Nanobody design against PTS sugar transporter subunit IIB

An arginine on a strand of the bacterial PTS sugar transporter subunit IIB marks this site, offering both a charged side chain and its backbone to a binder. Around it lie loops with further basic residues and helices rich in glutamate. Nothing here comes from a binding measurement; every structure and effect is predicted.

Target sequence: MKFQAMCSSGLGSSFLVEMNIKQALENIGLTDFEVSHSDIGGATKNDADVFIVGRDLEDATKEFTPRIVLNSIIDKEELEEKLRAFLQENGQI

Starting nanobody: QVQLVESGGGLVQPGRSLRLSCAASGYTISFSEVAWYRQAPGKQRELVASIFLGSIIYYADSVKGRFTISRDNGKNTVYLQMNSLKPEDTAVYYCNVEEYDYWGQGTQVTVSS

The predicted pose of the binder on its target:
């Protein structure tokens, strides 16, 4: 299952979010995953199975579904809880 | 087919209260983030509040302490309790499922003397 963090062009935070996604998925116990990141300008809808975005990009990423919207990209508890619920709803765990 | 139906809007005087409801059908919202947005005439749509699992809750600064978001999973419904309403709260209010960008049709709230 492929996960992609998306960020604004020129921001350095997307690899932090990518790392936090990897850690969260390991904590959840998902075994078959890929995690990447991209800026919004370089992304297409087929780049991932799930997109992870900050609230500041909510309007710009409406076509990138399914997606998880984070109120804080540094809140690891928010990220893990939202990932776990999404995976549970989609029968992955 | 997924439907989100907002209700509870109306015309009220400043300082009064309204409770909005967002009822979902064709989709179980228990594990989803449900958000309330509003759009005033001539303005961009803005996030008002969101709720995930009943424990991860966000409020815009302009509504903190006045609005409360909640959910009733047994009724597959999310609520927005709006207290101490101001003319600036006048807008069409929409509910949304963030993960799939599902939207309702909106309910009008008008706060005026």
């Amino acid at each position: 299952m492929k996960f992609q963090a998306m960020c604004s062009s020129g921001l350095g935070s997307s690899f932090l979010v990518e790392m936090n996604i990897k850690q969260a998925l390991e904590n959840i116990g998902l075994t078959d995953f890929e995690v990447s990141h991209s800026d919004i300008g370089g992304a297409t809808k087929n780049d991932a199975d799930v997109f992870i975005v900050g609230r500041d990009l909510e309007d710009a990423t409406k076509e990138f579904t399914p997606r998880i919207v984070l109120n804080s990209i540094i809140d690891k508890e928010e990220l893990e809880e939202k990932l776990r619920a999404f995976l549970q709803e989609n029968g992955q765990i | 087919q997924v439907q989100l139906v907002e209700s509870g809007g109306g015309l009220v005087q400043p300082g009064r209260s309204l409770r909005l409801s967002c009822a979902a059908s064709g989709y179980t919202i228990s594990f989803s983030e449900v958000a309330w947005y509003r759009q005033a005439p001539g303005k961009q749509r803005e996030l008002v509040a969101s709720i995930f699992l009943g424990s991860i809750i966000y409020y815009a600064d302009s509504v903190k302490g006045r609005f409360t978001i909640s959910r009733d999973n047994g009724k597959n419904t999310v609520y927005l309790q709006m207290n101490s309403l101001k003319p600036e709260d006048t807008a069409v209010y929409y509910c949304n499922v963030e993960e799939y960008d599902y939207w309702g049709q909106g309910t009008q709230v008008t706060v005026s003397s």

Numbering runs sequentially along each chain, not by an antibody scheme. That arginine is the target's Arg67, and the nanobody's CDR3 lies along it, while CDR1 and CDR2 face the helix carrying Glu81, Lys82 and Ala85. Every change is to the binder, and the residues it contacts are the target's. The starting nanobody is the first lead.

Trial 1. Glu98Asn changes a CDR3 residue that forms salt bridges with the target's Arg55 and Arg67, hydrogen-bonds through its backbone to Arg67, and sits near the like-charged Glu58. Introducing it is predicted to lower binding. No reliable pose emerges; asparagine may be too short to reach useful partners.

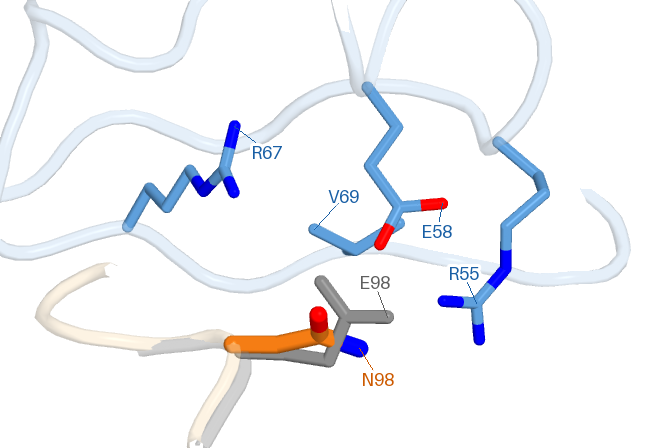
Glu98Asn beside target Arg55, Glu58 and Arg67, with the old side chain gray, the new one orange and target residues blue. Here and below, any dashes link polar atoms that lie close in one sampled model; the text goes by what most predictions agree on, which may be fewer bonds.

Trial 2. Phe52Trp, Tyr58Arg, Glu99Asp and Tyr100Trp come together. In CDR2, Phe52 rests on target Glu81, Lys82 and Ala85, and Tyr58 on Asn71. In CDR3, Glu99 pairs backbones with Arg67, while Tyr100 covers Pro66 and hydrogen-bonds to Asn90. Judged against the current lead, the set confers greatly diminished predicted binding. Its placement is uncertain, and the tryptophans may be too bulky.

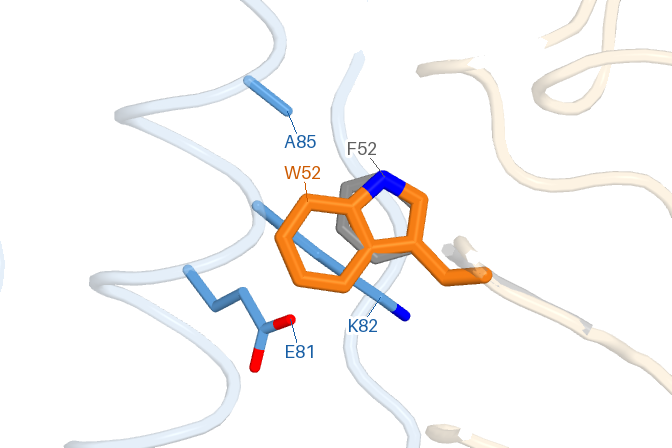
Phe52Trp, laid onto the lead's pose, beside target Glu81, Lys82 and Ala85.

Trial 3. Glu33Ala, Ser50Phe and Ile56Gly replace CDR1's salt-bridge partner for target Arg55 and Lys82, a serine grazing Arg55 and Asn71, and a CDR2 residue lying against Glu78 and Glu81. Versus the current lead, the variant is expected to bind far worse. It finds no dependable pose, perhaps through lost charge pairing or crowding at position 50.

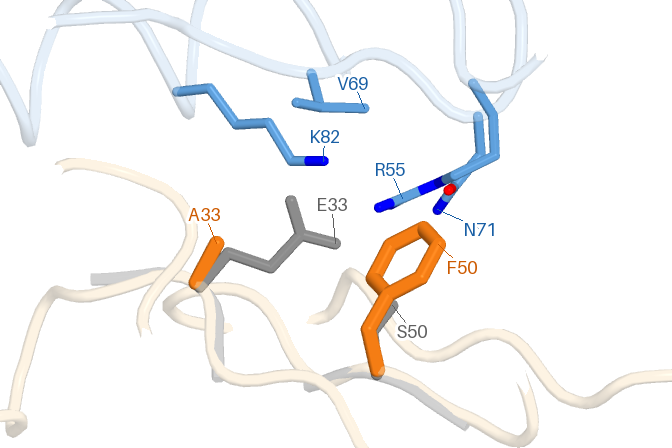
Glu33Ala and Ser50Phe, laid onto the lead's pose, near target Arg55, Asn71 and Lys82.

Trial 4. Ile56Arg alone alters the side chain lying against target Glu78 and Glu81. Once it is in the sequence, predicted affinity is about unchanged, and the lead stays. The arginine keeps the Glu78 contact and forms salt bridges with Asp75 and Glu81. Such bridges may barely repay the cost of shedding water and fixing a flexible side chain.

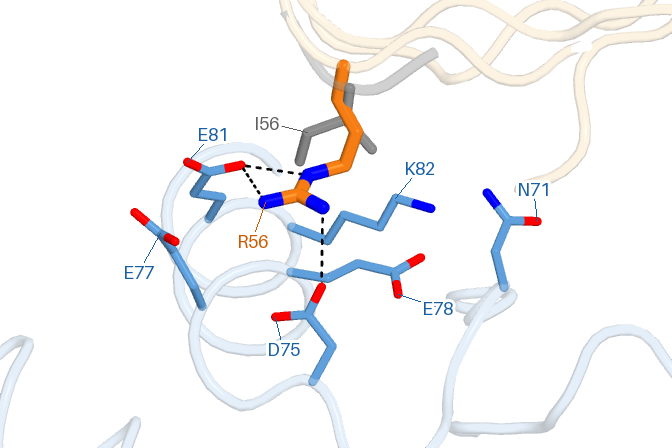
Ile56Arg among target Asp75, Glu78 and Glu81.

Trial 5. Ser50Leu, Phe52Leu, Glu99Leu and Tyr100Ala affect the light contact near target Arg55, the ring on the helix, the backbone pairing with Arg67 and the ring on Pro66. Introducing them is predicted to lower binding sharply, with no trustworthy pose. Alanine cannot replace tyrosine's surface or its bond to Asn90, which may contribute.

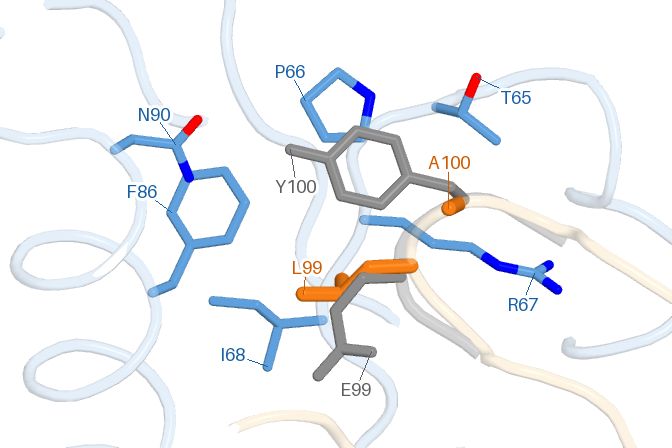
Glu99Leu and Tyr100Ala, laid onto the lead's pose, near target Pro66, Arg67 and Asn90.

Trial 6. Thr28Asn, Glu33Asp and Asp101Asn alter a CDR1 residue brushing target Glu89, the partner of Arg55 and Lys82, and CDR3's salt bridges to Lys62 and Arg67. Judged against the current lead, they confer much weaker modelled binding. The complex is unresolved. Aspartate keeps the charge at 33 but may lack the reach, though that change is not isolated.

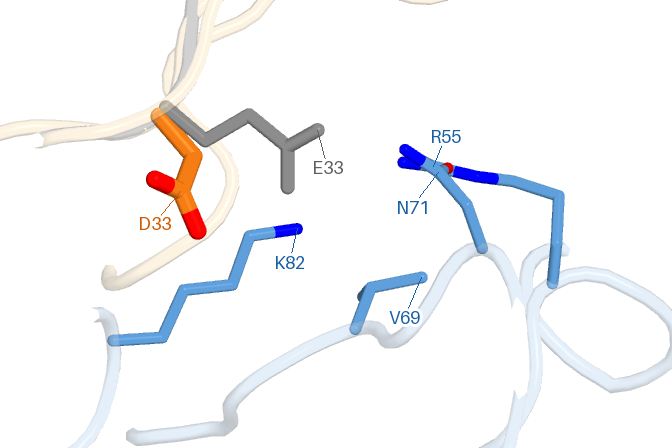
Glu33Asp, laid onto the lead's pose, near target Arg55 and Lys82.

Trial 7. Phe31Ile, Phe52Tyr, Ile56Phe and Tyr58Ser rework the side facing the helix. CDR1's Phe31 lies on target Ala85, Gln88 and Glu89, and the others cover Glu78, Glu81, Lys82, Ala85 and Asn71. Versus the current lead, this design is computed to bind far worse. No pose is convincing; reshaping so much of one surface may spoil its fit.

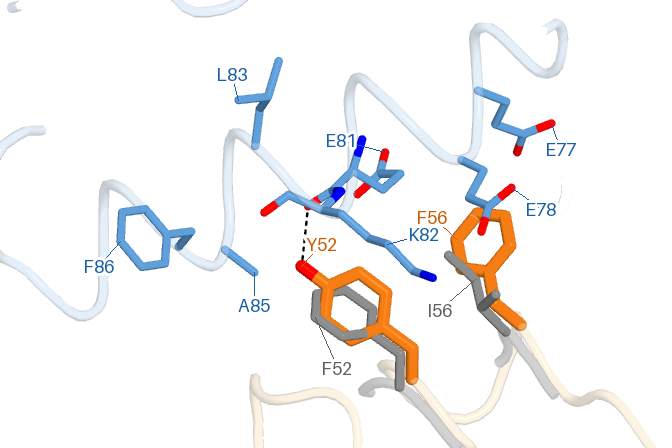
Phe52Tyr and Ile56Phe along target Glu78, Glu81, Lys82 and Ala85.

Trial 8. Glu33Tyr, Phe52Lys and Glu99Val replace the acid between target Arg55 and Lys82, the ring over Lys82, and the residue paired with Arg67. Once they are in, expected affinity is much lower and the binder's position is unclear. Removing an acid and adding a lysine beside the target's Lys82 plausibly turns attraction into repulsion.

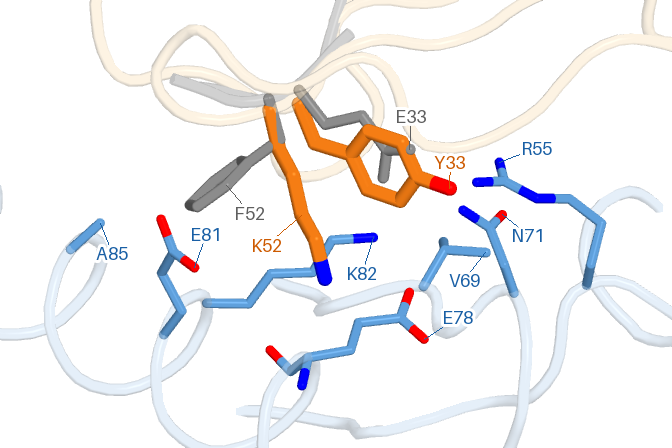
Phe52Lys and Glu33Tyr, laid onto the lead's pose, near target Arg55, Glu81 and Lys82.

Trial 9. Phe31Tyr, Glu33Met, Ser55Phe and Glu99Thr change the residues meeting target Ala85, the Arg55–Lys82 pair, Glu81 and Arg67, respectively. Introducing them is predicted to weaken binding greatly, and no firm pose results. Methionine cannot form salt bridges, and phenylalanine cannot keep serine's hydrogen bond to Glu81; either could matter.

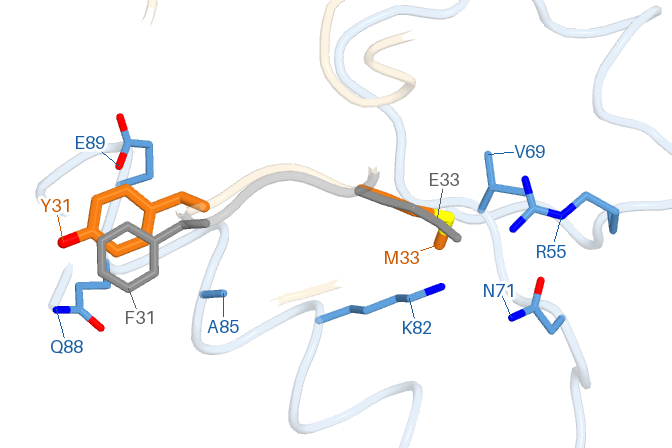
Phe31Tyr and Glu33Met, laid onto the lead's pose, near target Arg55, Lys82, Ala85 and Glu89.

Trial 10. Phe52Glu, Leu53Phe and Ser55Asp alter CDR2 residues that all touch target Glu81, while Tyr100Ser alters the contact with Pro66 and Asn90. Judged against the current lead, they confer far poorer predicted binding. The model settles on no clear arrangement. New acids beside Glu81 are likely repelled, and the ring at 100 is gone too.

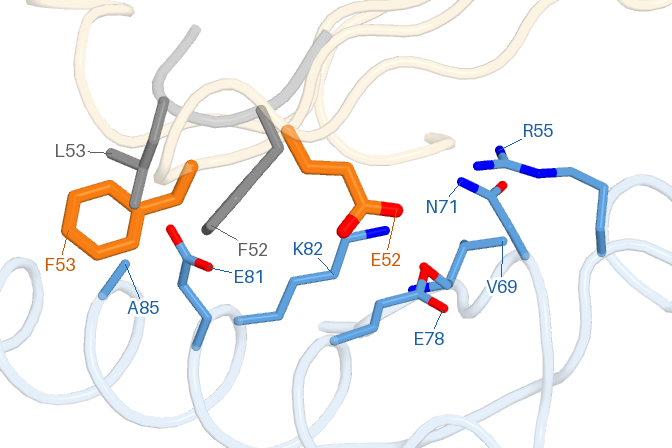
Phe52Glu and Leu53Phe, laid onto the lead's pose, beside target Glu81, Lys82 and Ala85.

Trial 11. Glu33Trp, Ser50Gln, Ile56Asn and Glu99Asp replace residues contacting target Arg55 and Lys82, Asn71, Glu78 and Glu81, and the Arg67 backbone. Versus the current lead, the variant is expected to bind much worse. Its pose is doubtful, possibly because a large uncharged ring suits the basic pair poorly.

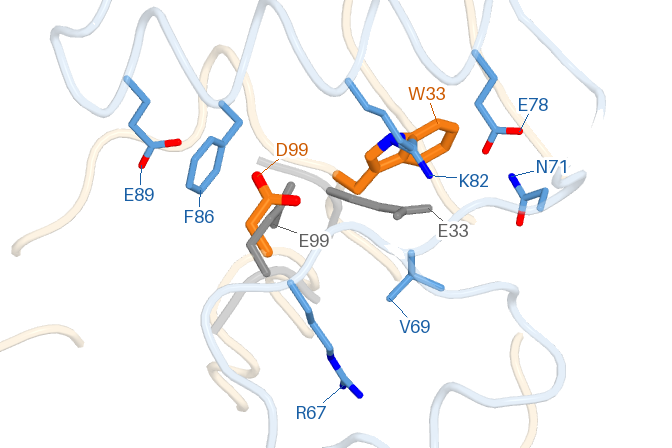
Glu33Trp and Glu99Asp with target Arg67, Val69 and Lys82.

Trial 12. Leu53Ala, Ser55Gly and Ile56Phe are confined to CDR2, where each old residue touches target Glu81. Once they are in, predicted affinity is far lower, without a credible pose. Trimming side chains removes contact and glycine may loosen the loop, so the phenylalanine cannot be judged separately.

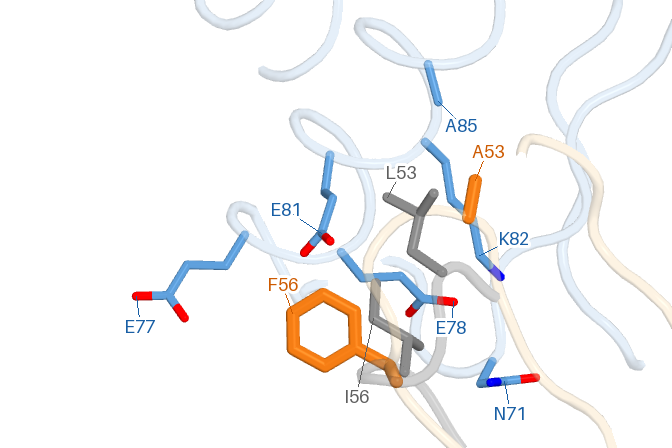
Ile56Phe and Leu53Ala, laid onto the lead's pose, near target Glu78, Glu81 and Ala85.

Trial 13. Ser55Ala, Tyr58Glu and Tyr100Asn replace the hydrogen-bond partner of target Glu81 and the rings on Asn71 and Pro66. Introducing them is computed to reduce binding steeply. The docking is unreliable, perhaps because aromatic cover is lost on both sides of the site.

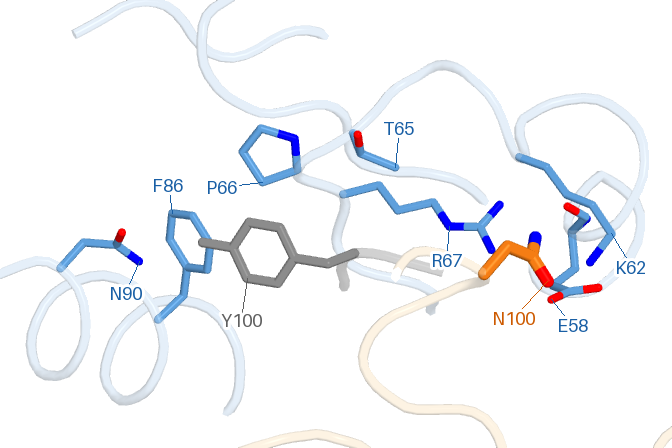
Tyr100Asn, laid onto the lead's pose, near target Pro66, Arg67 and Asn90.

Trial 14. Phe52Leu and Leu53Asn alter contacts around target Glu81, and Glu98Arg reverses the charge that pairs with Arg55 and Arg67 near Glu58. Judged against the current lead, the set confers improved predicted binding, and all three changes are carried forward. Arg98 keeps the backbone bond to Arg67, forms a salt bridge with Glu58, lies on Val69 and hydrogen-bonds to Asn71, though it nears the like-charged Lys82. Leu52 still covers Lys82 and Ala85, and Asn53 only brushes Ala85. Target Arg55 trades its bridge to Glu33 for a hydrogen bond to Tyr58. Turning repulsion from Glu58 into attraction may help.

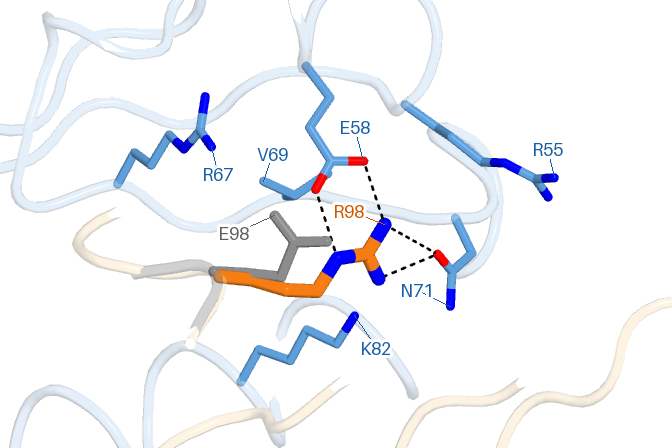
Glu98Arg among target Arg55, Glu58, Arg67, Val69, Asn71 and Lys82.

Trial 15. Arg98Glu reverts only the residue now touching target Glu58, Val69 and Asn71. Versus the current lead, it is predicted to bind worse, so arginine stays. Glutamate regains its salt bridges with Arg55 and Arg67 but again sits near Glu58. This isolates a preference for arginine over glutamate, suggesting those bridges do not make up for the repulsion and lost contacts.

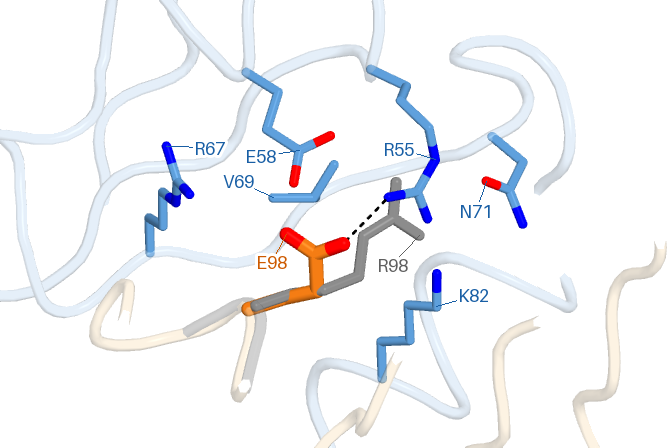
Arg98Glu near target Arg55, Glu58 and Arg67.

Trial 16. Ile56Tyr changes a residue that in the current lead rests against target Glu81. Once it is in the sequence, modelled affinity is higher, and this becomes the lead. Tyrosine lies across Glu78 and Lys82 and hydrogen-bonds to Asn71 and Glu78, while the binder's Phe31 and Leu52 regain contact with Ala85 and Glu81. A rigid ring with a polar tip probably suits this stretch of long, charged side chains.

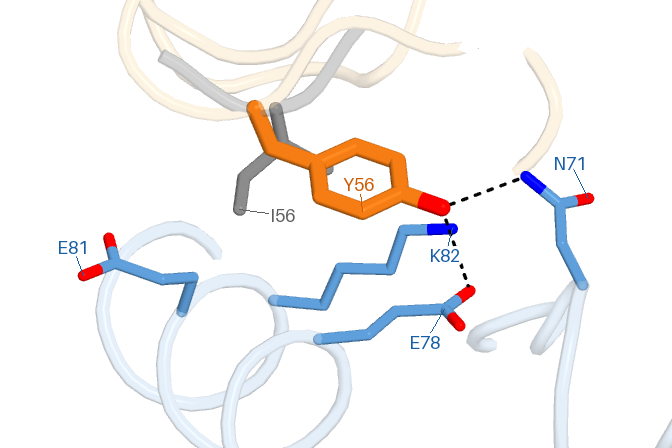
Ile56Tyr among target Asn71, Glu78, Glu81 and Lys82.

Trial 17. Glu33Ser, Ser50Asn, Leu52Ala and Ser55Asp alter the salt bridge to target Lys82, a faint contact with Asn71, the cover over Glu81, Lys82 and Ala85, and the hydrogen bond to Glu81. Introducing them is predicted to lower binding greatly. No secure pose remains, plausibly because Lys82 loses both its acid and its cover while Glu81 gains a like-charged neighbor.

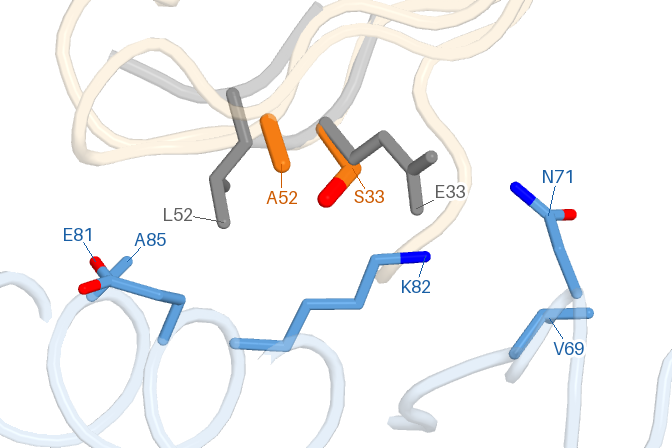
Leu52Ala and Glu33Ser, laid onto the lead's pose, near target Glu81, Lys82 and Ala85.

Trial 18. Leu52Phe, Ile57Leu, Arg98Gln and Asp101Asn come together. Leu52 covers the helix, Ile57 has no steady contact, Arg98 bridges to target Glu58, and Asp101 bridges to Lys62 and Arg67. Judged against the current lead, they confer improved predicted binding, and all are kept. Phe52 covers the same residues, Leu57's backbone bonds to Asn71, and Asn101 stays against Lys62 without salt bridges. Gln98 hydrogen-bonds to Arg55 and keeps the backbone bond to Arg67. The binder's Glu33 regains Arg55, Tyr27 reaches Glu89 and Tyr37 bonds to Lys62, although Tyr56 loses its earlier hydrogen bonds. Glutamine, longer than asparagine and neutral, may reach a partner without repelling either charge, but no single change can take the credit.

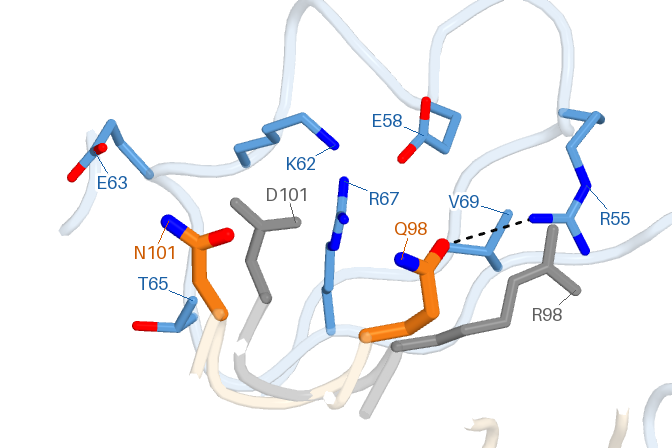
Arg98Gln and Asp101Asn near target Arg55, Glu58, Lys62 and Arg67.

Trial 19. Phe31Arg, Glu33Leu and Asn53Pro replace the ring on target Ala85, Gln88 and Glu89, the acid bridging Arg55 and Lys82, and a residue now hydrogen-bonded to Glu81. Versus the current lead, the variant is expected to bind worse. It adopts a different pose, with Arg31 against the like-charged Lys45, Leu33 on Pro66 and Phe86, and Pro53 on Asp49 and Pro66. Losing the old anchors probably lets the binder shift.

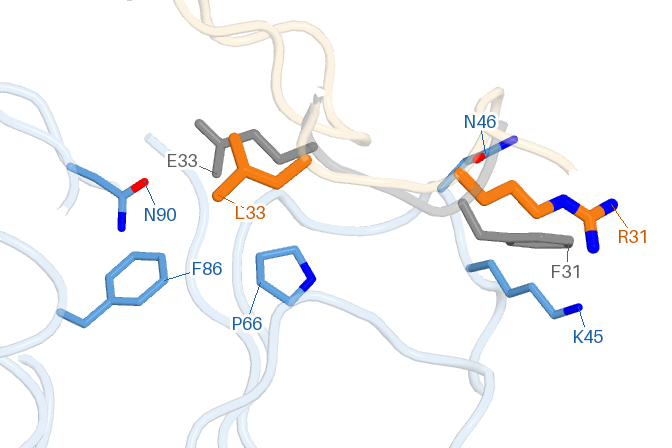
Phe31Arg and Glu33Leu, with the lead overlaid on the variant's pose, near target Lys45, Pro66 and Phe86.

The best design overall comes from trial 18 and carries Leu53Asn, Ile56Tyr, Ile57Leu, Glu98Gln and Asp101Asn relative to the start. It is predicted to bind far better than the starting nanobody, with a confidently modelled interface.

Final sequence: QVQLVESGGGLVQPGRSLRLSCAASGYTISFSEVAWYRQAPGKQRELVASIFNGSYLYYADSVKGRFTISRDNGKNTVYLQMNSLKPEDTAVYYCNVQEYNYWGQGTQVTVSS

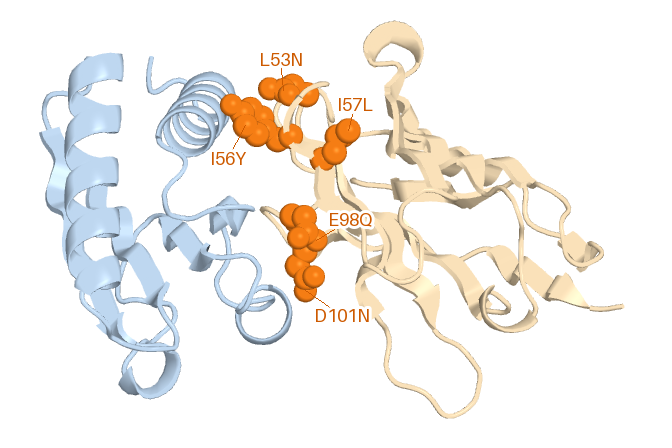
The final complex, with the target pale blue, the binder pale orange and side chains that differ from the start as orange spheres.

The predictions favor a binder whose CDR3 backbone bonds to target Arg67 through positions 98 and 99, with Tyr100 covering Pro66 and reaching Asn90. At binder position 98 they favor a long side chain that is not acidic: arginine beats glutamate directly, glutamine serves in the best design, and the shorter asparagine falls below glutamate. Position 101 can meet Lys62 without a charge.

Along the target's helix, they favor Phe31 and phenylalanine or leucine at 52 around Ala85, with tyrosine at 56 against Glu78, where arginine brings no clear gain. Glu33 appears worth keeping between target Arg55 and Lys82, since every variant that replaces it fares worse, though always alongside other changes. With the same caveat, the predictions disfavor enlarging Ser50, replacing Tyr100, and placing acids beside the target's Glu81.